# Mutations at the interface between a nanobody and a DUF1508 protein

The target was a DUF1508 domain-containing protein from Micromonosporaceae. Its modelled binding site consisted mainly of strands and neighbouring loops. All structures and binding changes described here were computed predictions, not measurements.

Target sequence: MRYQFHRTRGGQVIWRLVGLNNRILGVSPGSFAGVQAAAEAVQNVRDRASAGSVAVARDATRRWRWSIVDAEFGVLAVASHGYELRITCEAAVQRFMESATSAVIDETLGRRGRFWRPTAE

Starting nanobody sequence: EVQLVESGGGLVQPGRSLTLSCAASGFTVSSNNMGWYRQAPGKQRELVAAIIDGTAFYADSVKGRFTISRDNAKNSIYLQMNSLRPEDTALYYCAAFIVGDGTRAYWGQGTQVTVSS

Computed backbone of the complex, before any changes:
């Protein structure tokens, strides 16, 4: 289990928690100005997500989505996609929470199908 | 400067309704995750309702009674609170999680809701 960073088309950064075979377990609730801000958010996820409040709801397409919310830091993580069944969505967020604390941080910033390291300032 | 200003709190009888408002400035509510939290005396602040990536989420204790909404033209979010109970008594906060600002949450000053006979 590892946190990966990816640059968006707009030049911002997101994080994803990935498991075996690069299956996405959960994603950042938005994007960040750079890798440092995204990494700080990941540290909050590592520290807080296992004790966070889980919310499960249907989205506009009638699929189930989860979020993890912290009383101090707000939205920590969200589902990467909608689930057809509520029970599958609930199992997915539990799997995320079980992995969130122990997952390692992959400092390599991904780009168009490849890893790269951030340019030093 | 980011600002959140809550209003609409007050003293009401059980079973009645209130609508809370949160006017935002310094950012666009439609582009950010927004929520309502509450804190009762001696308790931790808890999530009441949130709009996250366009999906409305609710605490179990308020599902079916409370509705979060937003009005993009007024740059505001609302909390419609129906069938109020004494356990809903709390200071209610508007919160924003602004994309690209790292890990920061922005909070309003809170508006008091008191449900009492």

Residues are numbered sequentially along each chain, without an antibody numbering scheme. The starting binder engaged the target mainly through two of its three binding loops, CDR2 and CDR3. In CDR2, Phe57 lay across the target strands carrying Ala55 to Ala57 and Arg65 to Ser67, Ile52 rested on target Val75, and Thr55 met target Asp59. In CDR3, Phe97 covered target Gly74 and Val75, and Val99 sat against target Gly30 and Ser31.

In each round, a script mutated the template, meaning the best design so far, and the variant was compared with that template.

## 1. Gly100Leu

In short, Gly100Leu was predicted to leave binding unchanged. This CDR3 glycine had only brushed the target loop at Ser31, Phe32 and Ala33, and leucine made no more than a glancing contact with Phe32. The added hydrophobic side chain apparently found little to bury itself against, and the template was kept.

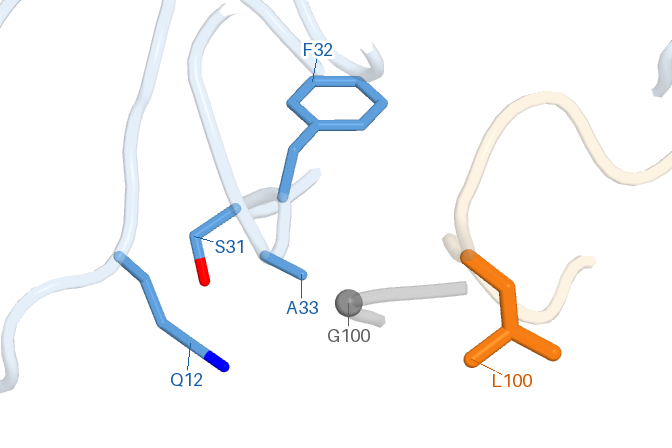
Gly100Leu, with the old residue in gray, the new side chain in orange, and target Gln12, Ser31, Phe32 and Ala33 in blue. Each close-up shows one of several predicted models, with close polar atoms joined by dashes; only those that persist from model to model count as bonds in the text.

## 2. Asp101Gly

The Asp101Gly mutation was neutral with respect to predicted affinity. The CDR3 aspartate had no consistent partner, while glycine lightly touched target Ser31, Phe32 and Ala33. Further along the loop, binder Thr103 settled against target Ala37 and binder Arg104 against target Phe73. Glycine may have let the loop rearrange, but the new contacts brought no net benefit and the mutation was dropped.

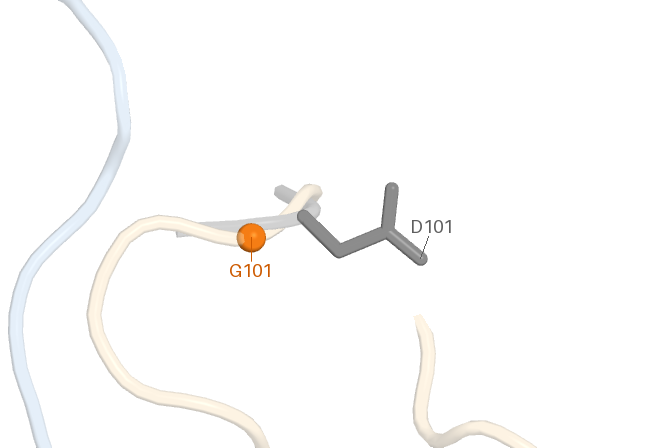
Asp101Gly, with no target residue near enough to be drawn.

## 3. Asn33Thr + Asp53Gly + Phe57Val

Relative to the template, Asn33Thr + Asp53Gly + Phe57Val made the predicted interaction much weaker. Binder Asn33 in CDR1 and Asp53 in CDR2 had only grazed target Pro29, whereas Phe57 had covered a broad strand surface. The variant could not be placed reliably and was discarded. Replacing the ring with a short valine was a plausible cause, although the mutations were not separated.

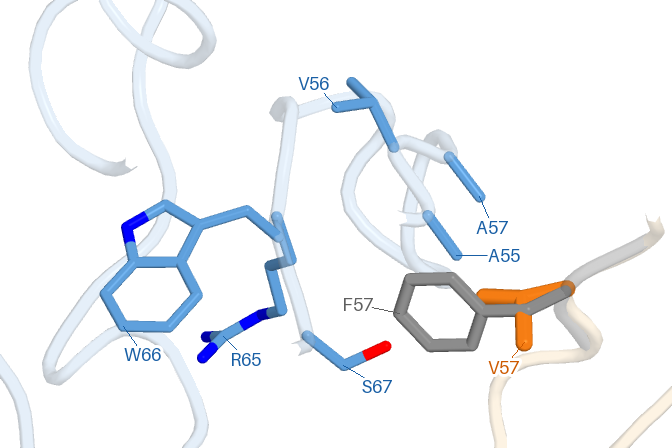
Phe57Val laid onto the template's pose, beside target Ala55 to Ala57 and Arg65 to Ser67.

## 4. Phe57Gln

With Phe57Gln, the binder was expected to be far looser than the template. The phenyl ring had lain against target Ala55 to Ala57 and Arg65 to Ser67, and without it no dependable binding arrangement emerged. A flexible, polar amide probably could not replace a flat aromatic face on these strands. Phe57 was retained.

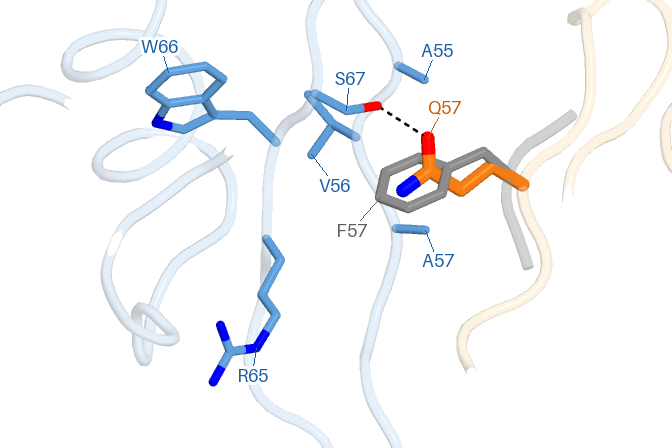
Phe57Gln with target Ala55, Val56, Ala57, Arg65, Trp66 and Ser67.

## 5. Thr55Tyr + Gly100Ile + Gly102Tyr

Thr55Tyr + Gly100Ile + Gly102Tyr made predicted binding much weaker. Binder Thr55 had rested against target Asp59, while the two CDR3 glycines had skimmed the region around target Phe32. Every mutation added bulk, so crowding or altered loop shape may have been responsible. The variant's position on the target was too uncertain to show which, and it was rejected.

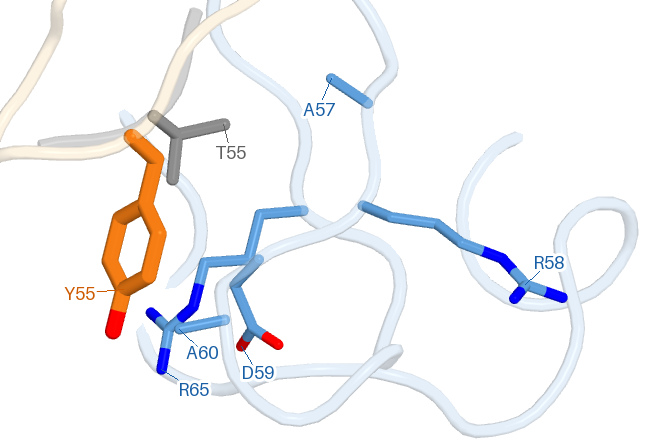
Thr55Tyr with target Ala57, Arg58, Asp59, Ala60 and Arg65.

## 6. Asn33Ser + Ile52Gln + Asp53Asn

For Asn33Ser + Ile52Gln + Asp53Asn, the prediction was much worse binding. Of the original binder residues, only Ile52 had made a firm contact, a hydrophobic one with target Val75. A polar glutamine would be expected to suit that partner poorly, though the other mutations may have contributed. No convincing complex was obtained, and the template stood.

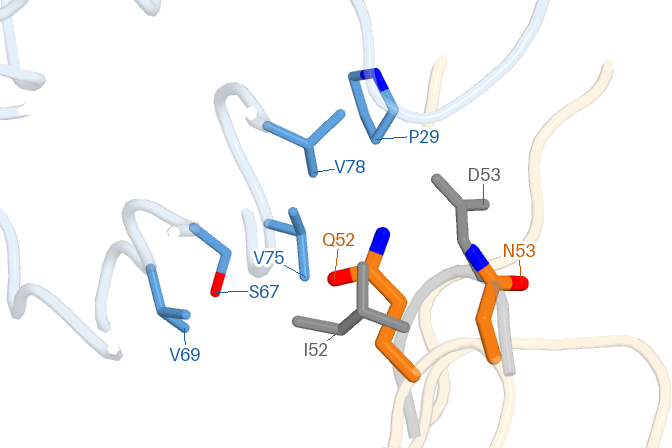
Ile52Gln and Asp53Asn with target Pro29, Ser67, Val69, Val75 and Val78.

## 7. Gly102Arg

The Gly102Arg mutation left computed affinity about the same. The CDR3 glycine had made marginal contact with target Phe32 and Ala37, and arginine made similarly faint contact with Ala37 and Glu40. Despite the opposite charges, no salt bridge to Glu40 formed. The long, flexible side chain seemed merely tolerated and was not carried forward.

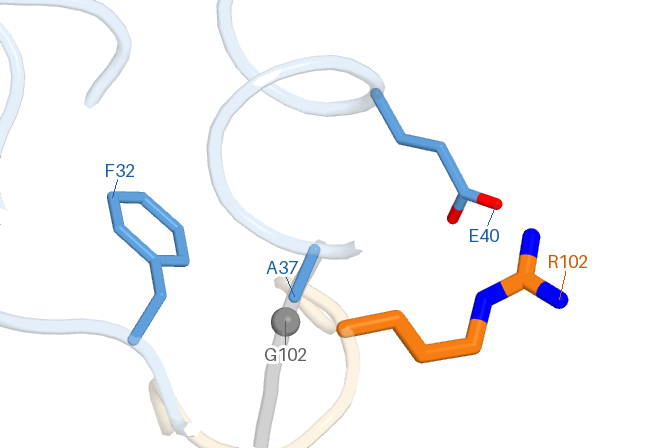
Gly102Arg with target Phe32, Ala37 and Glu40.

## 8. Ile52Leu

Compared with the template, Ile52Leu made the modelled interaction far weaker. Isoleucine had fitted against target Val75, but the leucine variant had no well-defined place on the target. The two residues are equal in size and similarly hydrophobic, differing in where they branch. Shape therefore appeared to matter at this CDR2 position, either for the contact or for supporting the loop, and Ile52 stayed.

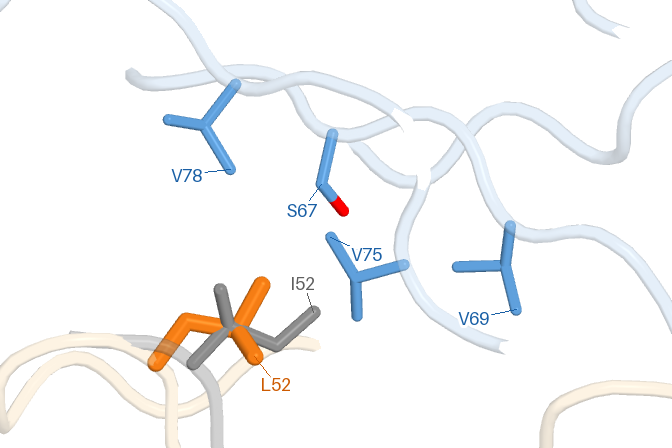
Ile52Leu with target Ser67, Val69, Val75 and Val78.

## 9. Asn33Val

Asn33Val gave a binder predicted to be looser than the template. The CDR1 asparagine had scarcely reached target Pro29, yet the variant could not be positioned with confidence. So slight a contact did not explain the loss. The amide may have had a polar or structural role that valine could not fill, and the mutation was not kept.

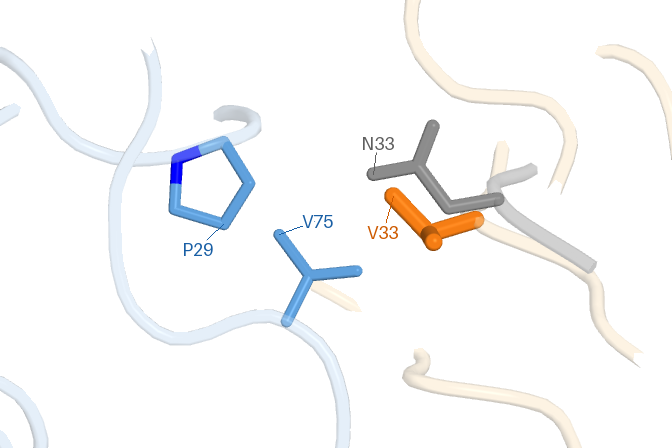
Asn33Val with target Pro29 and Val75.

## 10. Thr55His

Thr55His made computed binding much weaker. The compact CDR2 threonine had sat against Asp59 on a target strand, and the histidine variant yielded no reliable complex. Together with the tyrosine in round 5, this suggested limited room for a ring, although only histidine was tested alone. The template was unchanged.

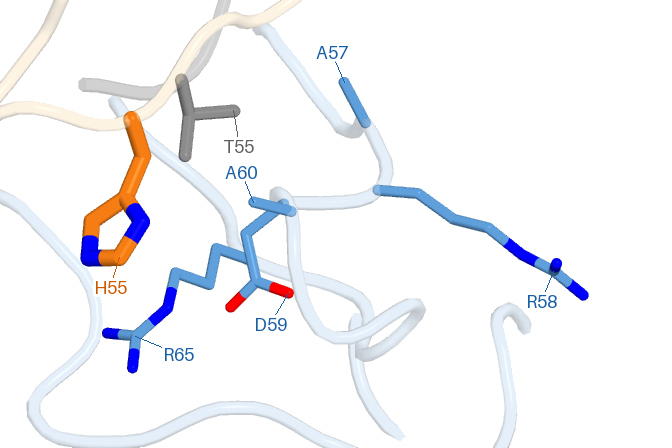
Thr55His with target Ala57, Arg58, Asp59, Ala60 and Arg65.

## 11. Gly102Phe

In brief, Gly102Phe was predicted to worsen binding. Glycine had lain just within reach of target Phe32 and Ala37, while the variant's placement was unresolved. Because arginine had been tolerated here, neither size alone nor a strict need for glycine accounted for the result. A rigid hydrophobic ring may have been harder for CDR3 to accommodate, and it was discarded.

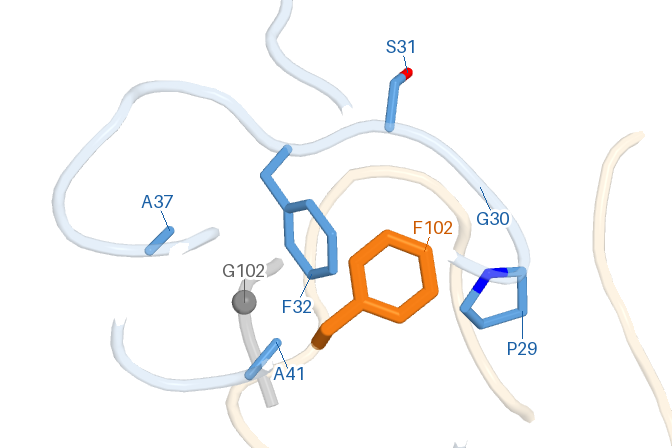
Gly102Phe laid onto the template's pose, near target Pro29 to Phe32, Ala37 and Ala41.

## 12. Ile52Val + Phe57Glu + Gly102Gln

The Ile52Val + Phe57Glu + Gly102Gln combination greatly reduced predicted affinity. It shortened the binder side chain facing target Val75, put a charge where the ring had met target Ala55 and Trp66, and enlarged a peripheral CDR3 residue. No trustworthy pose resulted, and the variant was dropped. The CDR2 mutations were the likelier causes, but neither was isolated.

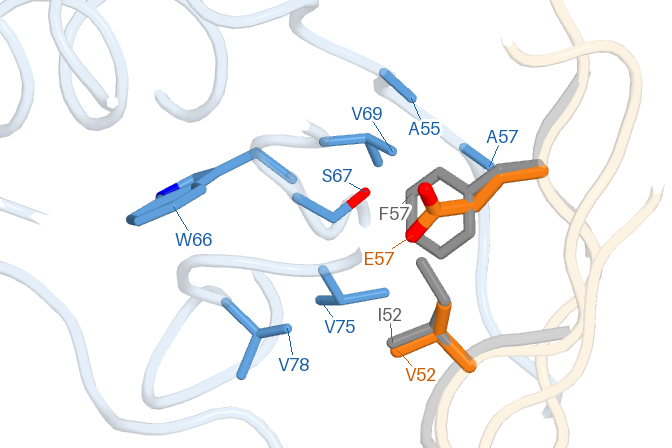
Phe57Glu and Ile52Val laid onto the template's pose, with target Ala55, Ala57, Trp66, Ser67 and Val75.

## 13. Gly100Met

Relative to the template, Gly100Met made the predicted interaction neither stronger nor weaker. Methionine reached target Gln12 and Ala33 more firmly than glycine had. Elsewhere, binder Arg104 gained a salt bridge with target Glu72 and leaned against Phe73. As in round 2, extra CDR3 contacts did not translate into an advantage, so the template remained.

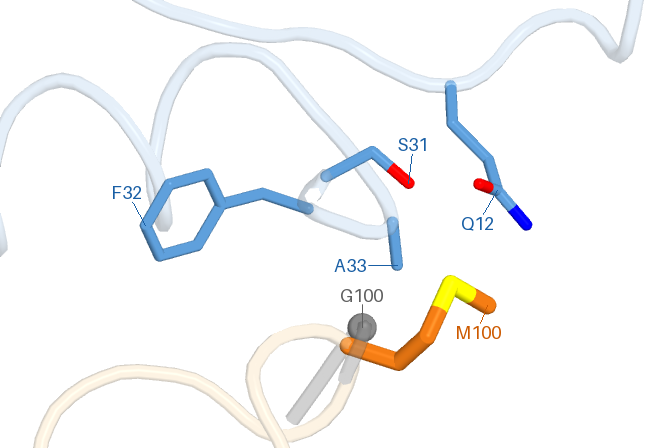
Gly100Met with target Gln12, Ser31, Phe32 and Ala33.

## 14. Asn33Tyr + Phe57Asp + Thr103Asn

With Asn33Tyr + Phe57Asp + Thr103Asn, the binder was expected to hold far more loosely than the template. Binder Asn33 had been marginal at target Pro29, as had Thr103 at target Ala41 and Phe73. A small, charged aspartate was probably a poor substitute for Phe57 on the strands, although position 33 had also proved sensitive. The variant lacked a credible bound position and was rejected.

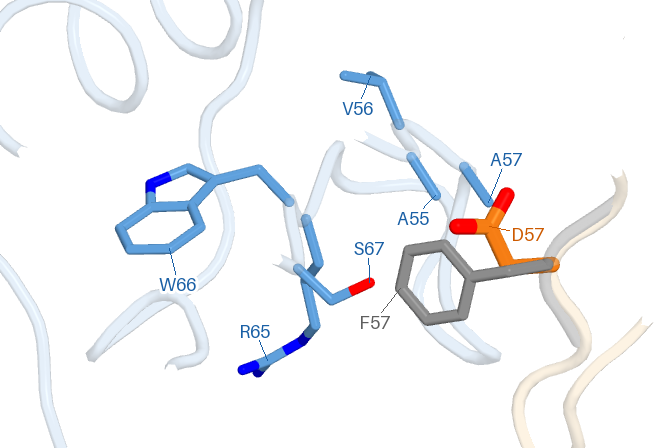
Phe57Asp laid onto the template's pose, beside target Ala55 to Ala57 and Arg65 to Ser67.

## 15. Asp53Arg + Thr103Gln + Arg104Lys

Asp53Arg + Thr103Gln + Arg104Lys made predicted binding much stronger. In CDR2, Asp53 had only brushed target Pro29 and Val78, whereas arginine lay against Val78 and hydrogen-bonded to the backbone of target Ser28. In CDR3, Gln103 turned threonine's faint contacts with target Ala41 and Phe73 into close packing, and hydrogen-bonded to target Asn44 and the Val75 backbone. Lys104 lightly touched target Glu72 and Phe73, where arginine had lacked a steady partner.

Binder Phe97 also gained contact with target Val69, while binder Ala105 and Trp107 formed hydrogen bonds to the backbones of target Glu72 and Ala71, respectively. The longer side chains at 53 and 103 plausibly bridged gaps and helped seat CDR3, but no single mutation could be credited. This variant became the template.

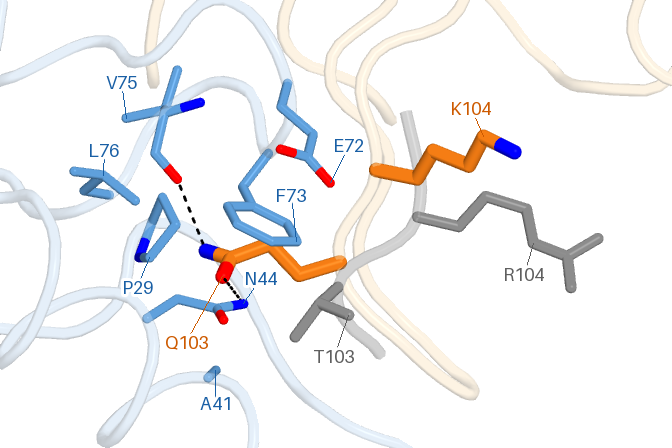
Thr103Gln and Arg104Lys with target Ala41, Asn44, Glu72, Phe73 and Val75.

## 16. Gln103Val

For Gln103Val, the computed result was far worse binding. Valine met target Phe32, giving up glutamine's packing with Ala41 and Phe73 and its hydrogen bonds to Asn44 and Val75. The recently gained contacts of binder Phe97, Ala105 and Trp107 also disappeared, and binder Val99 resting on target Ser31 did not compensate. Gln103 thus appeared to anchor CDR3 through its reach and amide group, and it was retained.

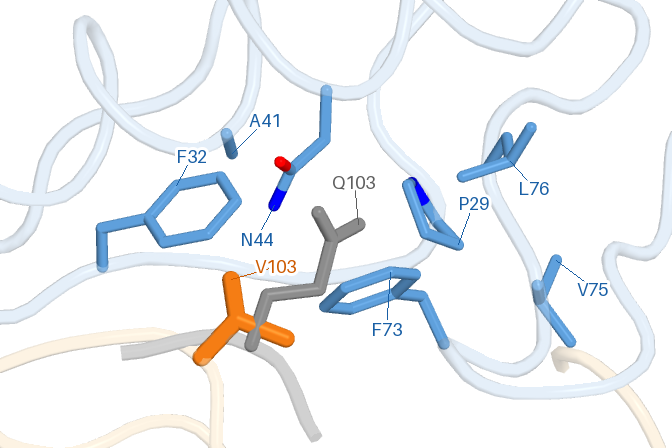
Gln103Val with target Phe32, Ala41, Asn44, Phe73 and Val75.

## 17. Ile52Ser

The Ile52Ser mutation sharply reduced modelled affinity. In the current template, binder Ile52 was seated against target Ser67 as well as Val75. Small, polar serine presumably left that space unfilled, although the variant's pose was too doubtful to confirm this. The mutation was discarded.

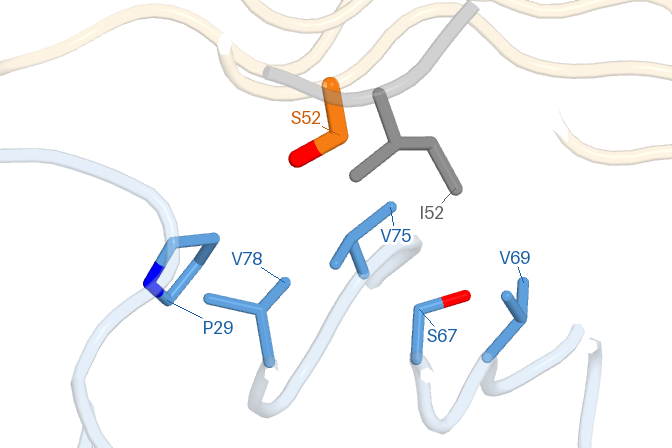
Ile52Ser with target Pro29, Ser67, Val69, Val75 and Val78.

## 18. Ile52Glu

Compared with the template, Ile52Glu made the predicted interaction far weaker. Glutamate put a charge where isoleucine had met target Ser67 and Val75, and no dependable complex was found. Burying a carboxylate beside valine is generally costly, and the earlier leucine and serine results suggested that losing isoleucine's shape also mattered. The template was kept.

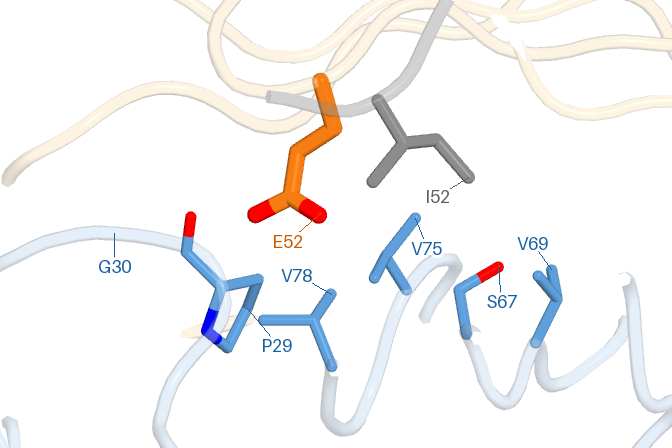
Ile52Glu with target Pro29, Gly30, Ser67, Val69, Val75 and Val78.

## 19. Phe57Tyr

Phe57Tyr gave a binder predicted to be tighter than the template. Tyrosine preserved the aromatic contact with target Ala55, Val56, Ala57, Trp66 and Ser67, but no longer lay against Arg65. Keeping the ring probably explained why it was accepted where glutamine was not. Its hydroxyl showed no new hydrogen bond, so the contacts left the improvement unexplained. The mutation was carried forward.

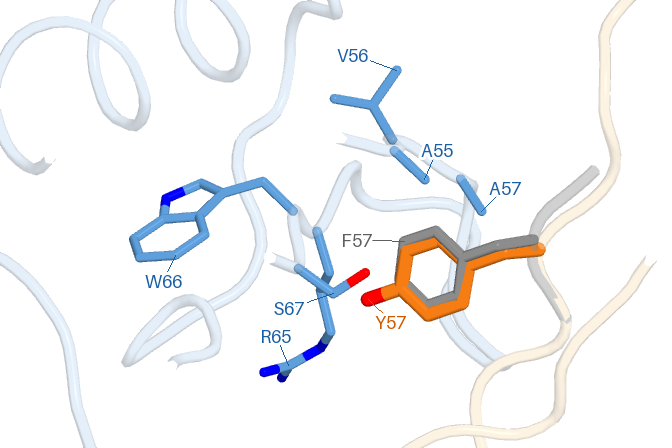
Phe57Tyr with target Ala55, Val56, Ala57, Arg65, Trp66 and Ser67.

## Final design and interface preferences

The best design carried Asp53Arg + Phe57Tyr + Thr103Gln + Arg104Lys. It was predicted to bind far better than the starting nanobody, with a confidently modelled interface.

Final nanobody sequence: EVQLVESGGGLVQPGRSLTLSCAASGFTVSSNNMGWYRQAPGKQRELVAAIIRGTAYYADSVKGRFTISRDNAKNSIYLQMNSLRPEDTALYYCAAFIVGDGQKAYWGQGTQVTVSS

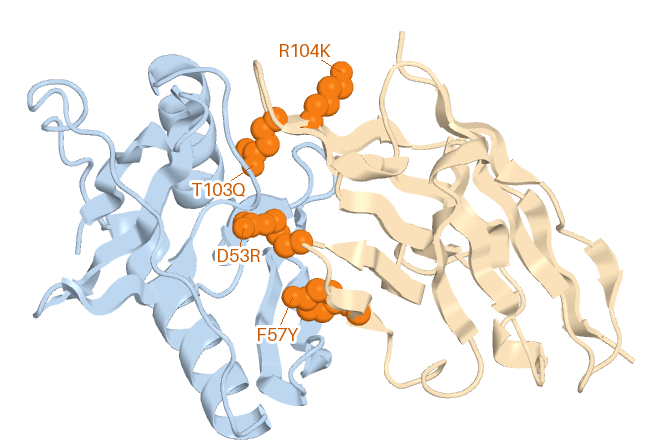
The whole final complex, with the target in pale blue, the binder in pale orange and the side chains that differ from the start as orange spheres.

On the target's strands, the predictions favored an aromatic ring at binder position 57, with tyrosine ahead of phenylalanine, along with isoleucine at 52 and a compact threonine at 55. In CDR3 they favored glutamine at 103, long and polar enough to link the target helix at Asn44 with the Val75 backbone. Arginine at 53 supplied both packing and a backbone hydrogen bond, although it, like Lys104, was never tested alone.

Binder Asn33 was worth keeping and, in the final model, hydrogen-bonded to the backbone of target Pro29. Hydrophobic packing by binder Phe97 and Val99, and hydrogen bonds from binder Gly100, Ala105 and Trp107 to the target backbone, supported the interface. Framework Lys63 remained near the like-charged target Arg86, an untested possible liability.

The predictions argued against removing the ring at binder position 57, replacing Ile52 even with leucine, placing rings at 55 or 102, and putting valine at 33 or 103. The single mutations at 100 and 101 offered no gain. Overall, they favored preserving the close-fitting CDR2 surface while extending long polar side chains toward the target's backbone and Asn44.